The target is a putative acyl-CoA thioester hydrolase from Bacillota.

Target sequence: MRSKKGEEDMRREKRVSDSSVETMHAVRPVHLNGAGRLFGGQLMEWLDEVAGLVGRRHAEHNITTASVDNLRFIHGVYLDEVVVVIGKATYVGKTSMEVRVDTYVESKDGMRRPINRAYFTMVALDEKDKPTEIPGLLIETEEEKWEWDAAKKRREMRIKRRKEGF

Starting binder, a 69-residue minibinder: NEEIIIFDIEQLLRSGKFNEEVAKEFLYEIFKHYGGYDEEEVDERVEYYLDRIMKRVKAQKILEEEEEN

All structures here are modeled, so every effect on binding is a prediction rather than a measurement.

## Design 1: E3→A, Q60→Y

In the starting binder, our first baseline, E3 in helix 1 rests against the target's G40, and Q60 in helix 3 against its A66. Do E3→A and Q60→Y make a better binder?

Yes, a far better one by prediction, and it becomes the baseline. A3 adds the target's M44 and F73 to its contacts, while Y60 reaches across A66, S67 and R162. Alanine probably suits its nonpolar neighbors better than a carboxylate, and tyrosine covers more surface, but the credit cannot be divided.

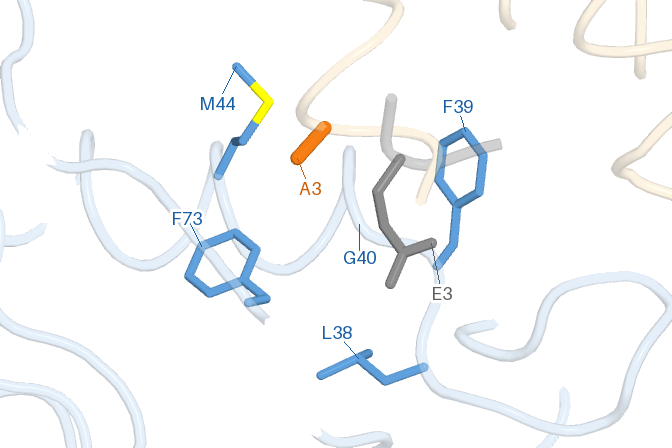
E3→A near the target's F39, G40, M44 and F73, with the old side chain gray, the new one orange and target residues blue. These views use one predicted model apiece and draw its polar contacts as dashes; the discussion ignores those that don't recur across predictions.

## Design 2: R56→M, E66→I

In helix 3, R56 lies against the target's T65, and E66 hydrogen-bonds to its T95 and touches P131. What do R56→M and E66→I do to binding?

They impair predicted binding, so the baseline stays. M56 touches the target's T65 and A66, and I66 its V123 and P131. The added nonpolar contact may not repay the lost bond to T95, or the salt bridge that disappears between binder R52 and target E45.

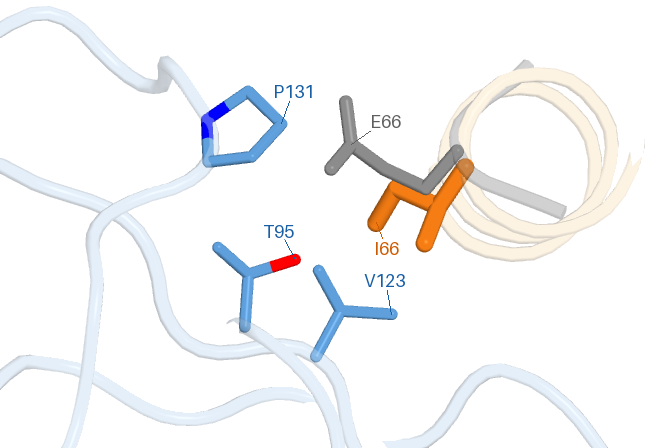
E66→I beside the target's T95, V123 and P131.

## Design 3: Y37→A, K58→R

The binder's loop residue Y37 hydrogen-bonds to the backbone of the target's L32, while K58 in helix 3 has no lasting contact. How does binding shift, if at all, with Y37→A and K58→R?

Predicted binding hardly shifts, and neither edit is kept. Neither new residue holds a contact with the target, which suggests that the tyrosine's hydrogen bond contributes little.

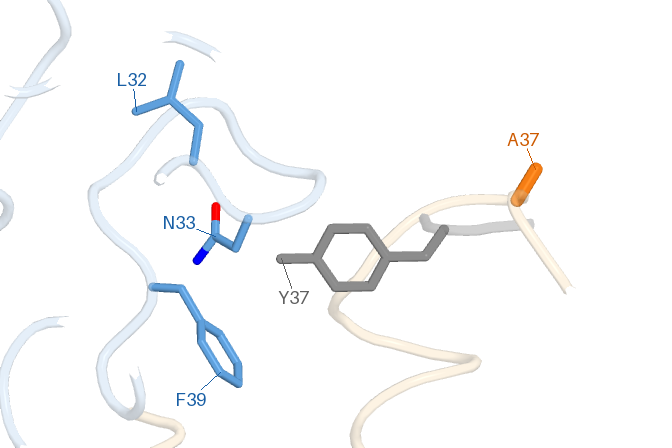
Y37→A near the target's L32, N33 and F39.

## Design 4: N1→L, K58→Q, E64→L

The binder's N1 hydrogen-bonds to the backbone of the target's F73. K58 is free of the target, and E64 forms a salt bridge with its R162. If we make N1→L, K58→Q and E64→L, do we lose affinity?

Yes, predicted affinity falls steeply, and we keep the baseline. The binder cannot be placed reliably, so there are no new contacts to read. Removing polar links at both ends of the interface is a plausible cause.

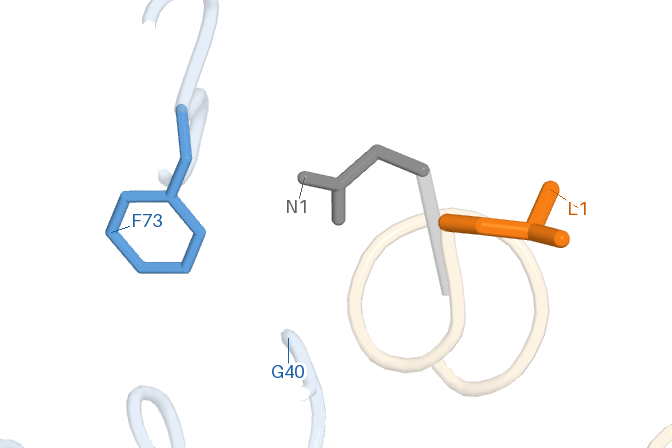
N1→L overlaid on the baseline's pose, near the target's G40 and F73.

## Design 5: E2→N, L63→I, E67→Q

The binder's E2 touches the target's F39 and hydrogen-bonds to N33 and the G40 backbone. L63 sits on the target's A66, T121 and V123, and E67 forms salt bridges with its R155, R158 and R162. Is the version with E2→N, L63→I and E67→Q a better binder?

No, it is predicted to be far poorer, and is dropped. N2 retains only F39, I63 trades T121 for R162, and Q67 is left with a backbone hydrogen bond to R155. Losing the negative charge that faces those arginines is probably costly, though the other edits may share the blame.

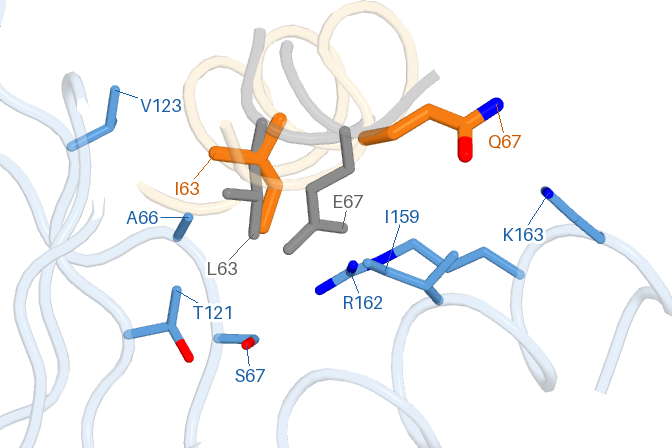
L63→I and E67→Q among the target's A66, T121, V123, I159 and R162.

## Design 6: Y37→F

The hydroxyl group is all that separates phenylalanine from the binder's Y37, which bonds to the target's L32 backbone. What does Y37→F do to binding?

It enhances predicted binding and joins the baseline. F37 gives up the hydrogen bond and lies against the target's F39. Since alanine brought no gain in design 3, the benefit probably comes from this contact between rings, and not merely from shedding the hydroxyl.

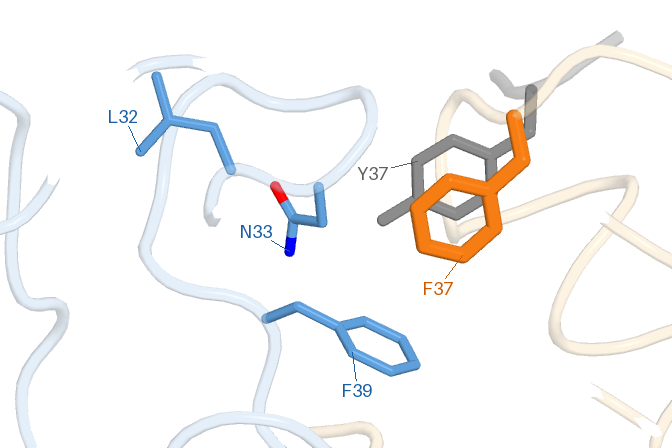
Y37→F beside the target's L32, N33 and F39.

## Design 7: E10→R

E10, in the binder's helix 1, only grazes the target's M44. Which way does binding move, if at all, with E10→R?

It moves sharply downward in the prediction, so E10 stays. R10 finds no stable partner, while binder E2 loses its bond to the target's G40 and binder Y49 slips off F39. The charge reversal may disturb how the binder sits, but local contacts do not explain so large a loss.

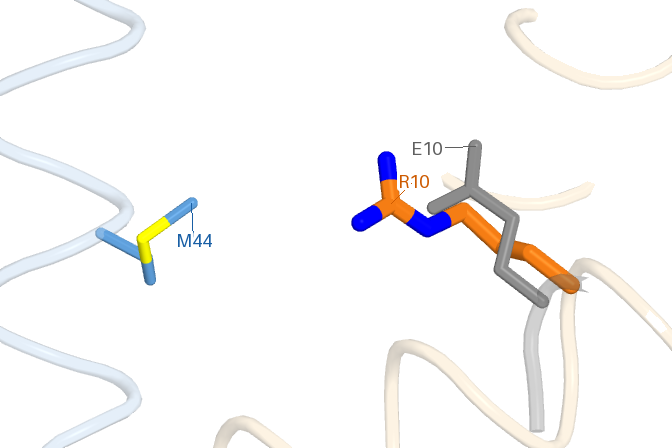
E10→R near the target's M44.

## Design 8: I4→E, F7→N, R52→F

In helix 1, I4 brushes the target's L71 and F7 rests on its V68. In helix 3, R52 forms salt bridges with the target's E45 and D48. Do I4→E, F7→N and R52→F cost us affinity?

No, we gain predicted affinity, and all three edits enter the baseline. E4 lies against the target's R72 and hydrogen-bonds to the F73 backbone, N7 only skims M44 and L71, and F52 covers M44 and D48. Burying methionine under a ring may be worth more than exposed salt bridges, though no edit is tested alone.

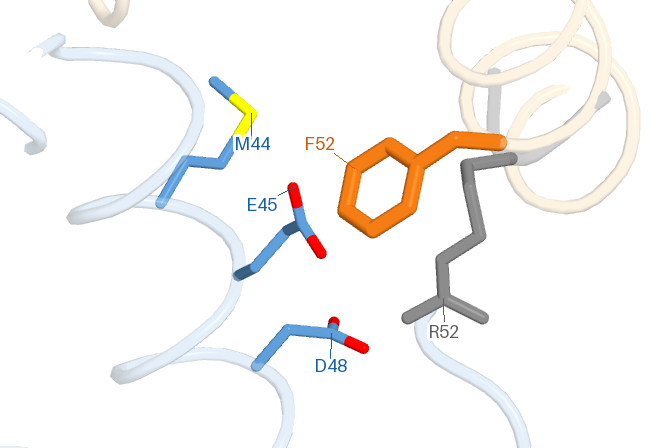
R52→F beside the target's M44, E45 and D48.

## Design 9: Y48→H, R56→M

In helix 3, Y48 touches and hydrogen-bonds to the target's E45, while R56 pairs with its D48 and lies on T65. Do Y48→H and R56→M give a better binder?

No, the two are predicted to be on par, and the baseline stands. H48 preserves both interactions with E45. M56 gives up the salt bridge but touches the target's T65 and S67, which may compensate.

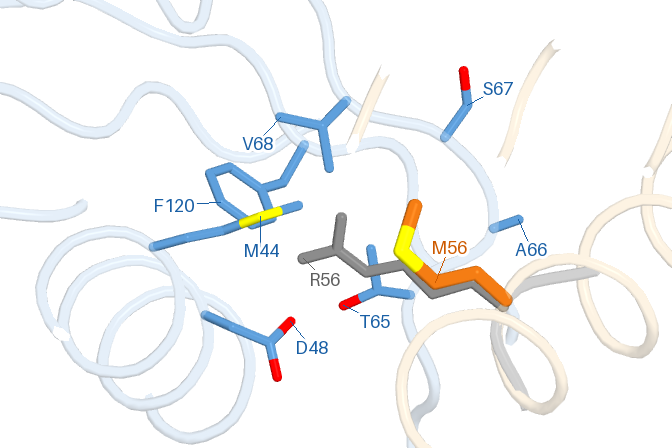
R56→M near the target's D48, T65 and S67.

## Design 10: K55→N, L63→A

The binder's K55 just reaches the target's T64 and T65, whereas L63 is seated on its A66, T121 and V123. What effect do K55→N and L63→A have?

They weaken predicted binding and are discarded. N55 makes no steady contact, and A63 scarcely reaches A66 and V123. Leaving this largely nonpolar patch of the target's strands uncovered is the likelier cause.

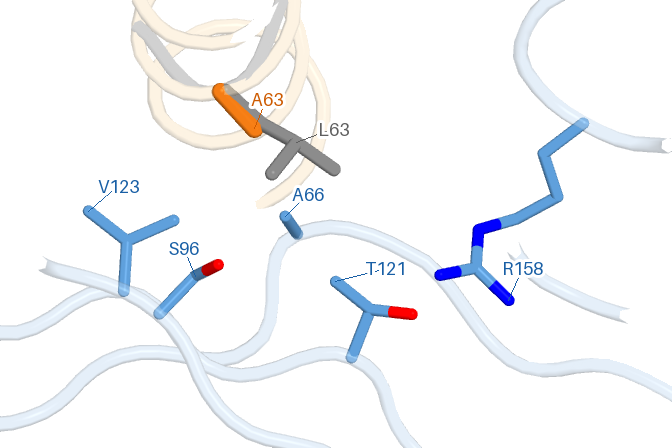
L63→A near the target's A66, T121 and V123.

## Design 11: E10→R, F26→A, G35→S

The binder's E10 now grazes the target's A66, F26 in helix 2 has no regular target contact, and loop residue G35 brushes the target's L32, N33 and G34. How does binding shift with E10→R, F26→A and G35→S?

Predicted binding shifts far downward, and the baseline holds. S35 makes a backbone hydrogen bond with the target's G34, R10 skims A66 and V68, and A26 stays clear. Design 7 suggests that E10→R could account for the loss, though removing F26 might also loosen the binder's fold.

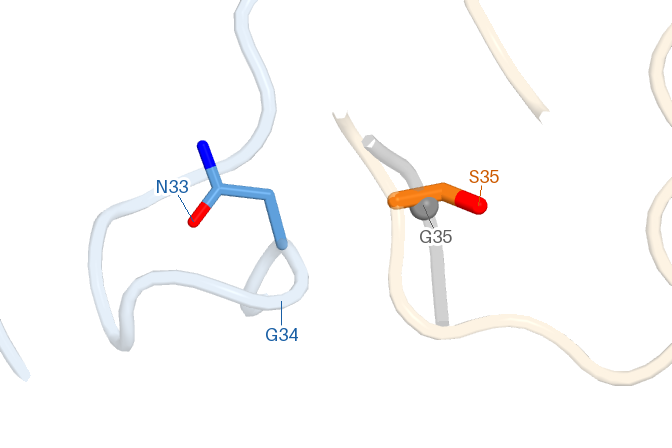
G35→S beside the target's N33 and G34.

## Design 12: N1→Q, I62→L, E64→D

The binder's N1 rests on the target's F73, I62 on its L125 and P131, and E64 pairs with its R162. If we make N1→Q, I62→L and E64→D, do we lose affinity?

Yes, predicted affinity drops a long way, and the edits are set aside. Q1 hardly meets F73 and L62 loses L125, although D64 keeps the salt bridge. Each swap preserves chemical character, so side-chain length and branching probably matter at one or more of these sites.

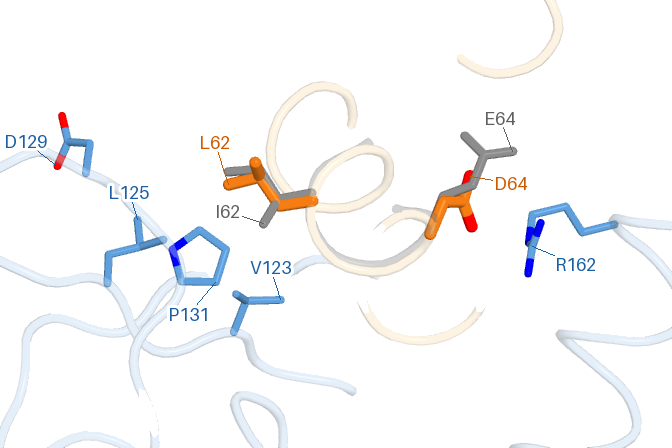
I62→L and E64→D near the target's L125, P131 and R162.

## Design 13: E4→Q, R45→Q, A59→F

The binder's E4 contacts the target's R72 and F73 backbone. In helix 3, R45 grazes the target's V30 and F39, and A59 sits on its T64 and A66. Do E4→Q, R45→Q and A59→F make a better binder?

No, the prediction is poorer, so the baseline remains. Q4 loses the backbone bond and Q45 has no firm contact. F59 reaches the target's L125, but binder I62 loses hold of it, so the ring may simply displace a useful neighbor.

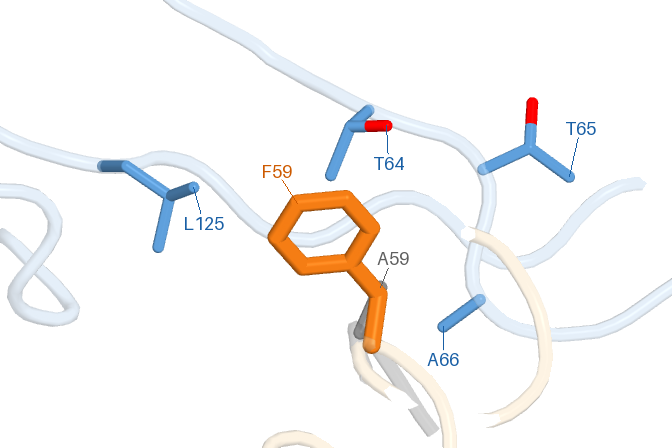
A59→F among the target's T64, T65, A66 and L125.

## Design 14: E68→N

E68, near the end of the binder's helix 3, lightly touches the target's R162. What does E68→N do to binding?

It leaves predicted binding essentially unchanged and is not adopted. N68 hydrogen-bonds to R162, but binder E64 and E67 already pair with that arginine, so another partner probably adds little.

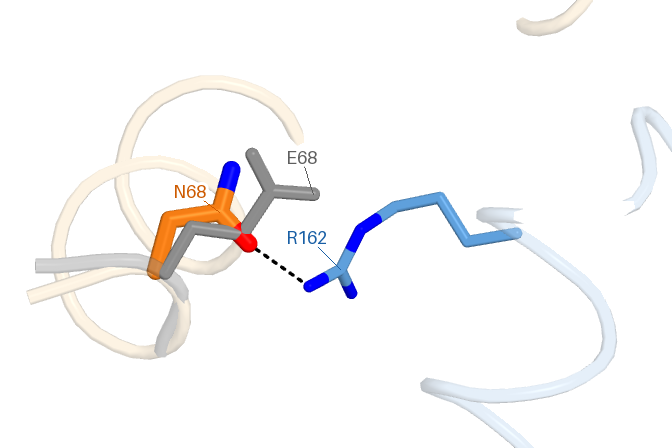
E68→N beside the target's R162.

## Design 15: G35→S, A59→G

The binder's G35 lies lightly along the target's L32 to G34, and A59 fits against its T64 and A66. Does binding shift with G35→S and A59→G?

It shifts downward in the prediction, and neither edit is kept. S35 only brushes the target's G34, and G59 has just glancing contacts. Glycine removes a packing methyl group and tends to destabilize helices, either of which could matter, though the serine may contribute too.

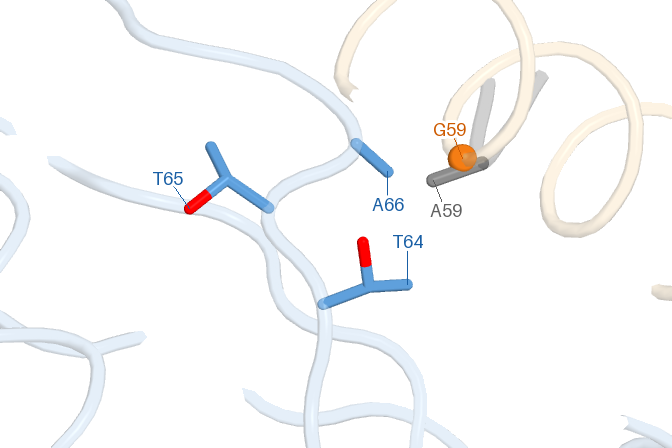
A59→G near the target's T64, T65 and A66.

## Design 16: E2→L, E4→L, Y60→H

The binder's E2 hydrogen-bonds to the target's N33 and G40, E4 to its F73 backbone, and Y60 spans its A66, S67 and R162. Do we lose affinity with E2→L, E4→L and Y60→H?

Yes, a great deal by prediction, and the baseline is retained. The model finds no dependable placement for this binder. Leucine side chains cannot make the glutamates' hydrogen bonds and histidine is smaller than tyrosine, so several anchors may weaken together.

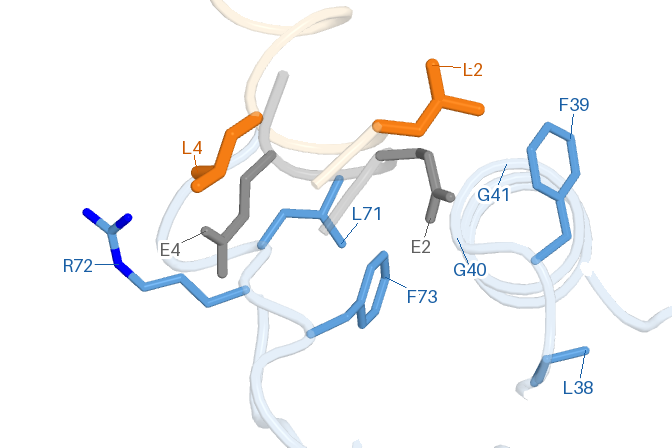
E2→L and E4→L near the target's F39, G40, R72 and F73.

## Design 17: Y60→G

The binder's Y60 lays its ring over the target's A66, S67 and R162. Is the Y60→G version a better binder?

No, it is predicted to be poorer, so tyrosine stays. G60 barely reaches A66, and binder E64 loses its salt bridge to R162. That bridge first appeared in design 1 along with Y60, suggesting that the ring both covers the surface and helps position the arginine.

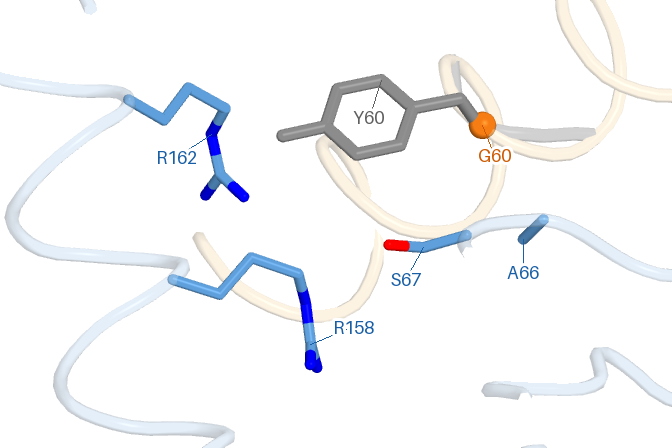
Y60→G near the target's A66, S67 and R162.

## Design 18: R56→M, E68→N

The binder's R56 pairs with the target's D48 and touches T65, while E68 grazes its R162. What do R56→M and E68→N do together?

They leave predicted binding about where it was, and the baseline is unchanged. M56 again touches the target's T65 and S67, and N68 bonds to R162. As E68→N is neutral alone, the salt bridge to D48 seems replaceable. This points toward E66→I as the trouble in design 2, although that baseline differed.

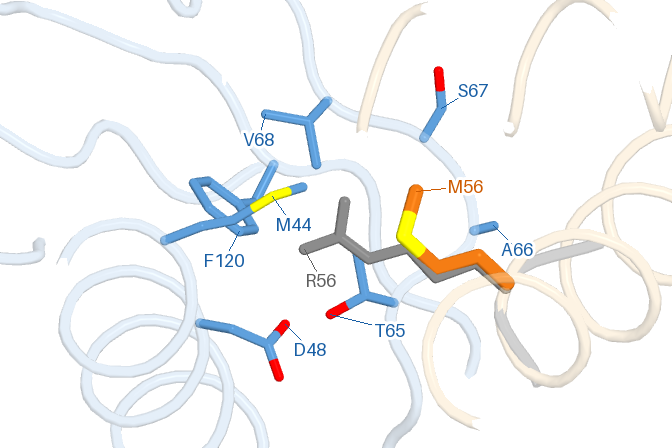
R56→M beside the target's D48, T65 and S67.

## Design 19: E10→R

In the present baseline, the binder's E10 has only a faint contact with the target's A66. How does binding shift with E10→R alone here?

Predicted binding shifts steeply downward, and the edit is rejected. R10 skims the target's A66 and V68, while binder A3 loses M44 and binder E66 loses P131. Direct contacts again explain little. Repulsion from the binder's own R14, a helical turn away, or from the target's arginines is one possibility.

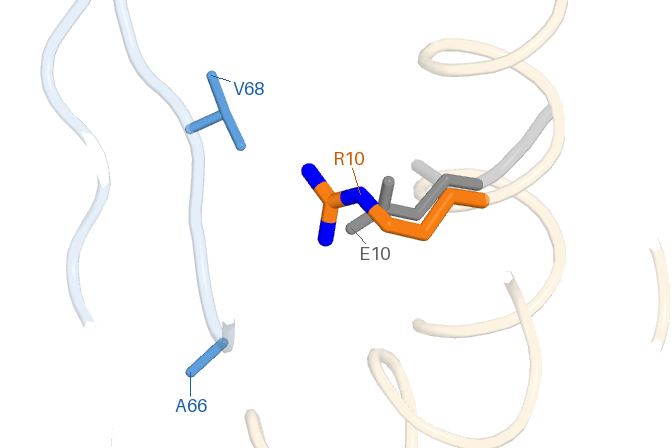
E10→R near the target's A66 and V68.

## What this target wants

The best design overall is design 8, which carries E3→A, I4→E, F7→N, Y37→F, R52→F and Q60→Y. It is predicted to bind far better than the starting binder, with a confidently modeled interface.

Final sequence: NEAEIINDIEQLLRSGKFNEEVAKEFLYEIFKHYGGFDEEEVDERVEYYLDFIMKRVKAYKILEEEEEN

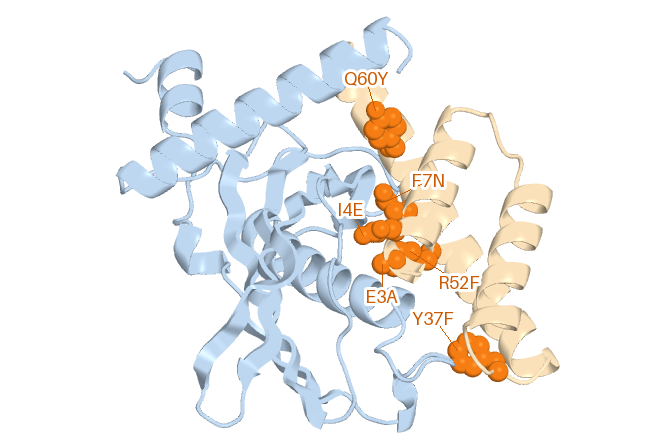
The final complex, with the target pale blue, the binder pale orange and side chains that differ from the start as orange spheres.

At the binder's N-terminus, the predictions favor a small nonpolar A3 against the target's G40, M44 and F73, flanked by E2 and E4, which hydrogen-bond to the target's backbone. Around the target's F39 and M44 they favor aromatic side chains. The binder's F31, Y49 and F52 pack there, and phenylalanine is preferred at 37, although its contact with F39 is not a steady feature of the final model.

Along the target's strands, the predictions favor a close fit from helix 3: alanine at 59, a large ring at 60, isoleucine at 62 and leucine at 63. Beyond these, they favor the binder's E66 bonding to the target's T95, and its E64 and E67 facing the target's R155, R158 and R162. Positions 48, 56 and 68 tolerate the alternatives tried.

The clearest things to avoid are arginine at 10 and glycine at 60, each of which lowers predicted binding on its own. With less certainty, because the edits come in groups, the predictions also disfavor removing the contacting glutamates, shrinking 63, or making 59 larger or smaller.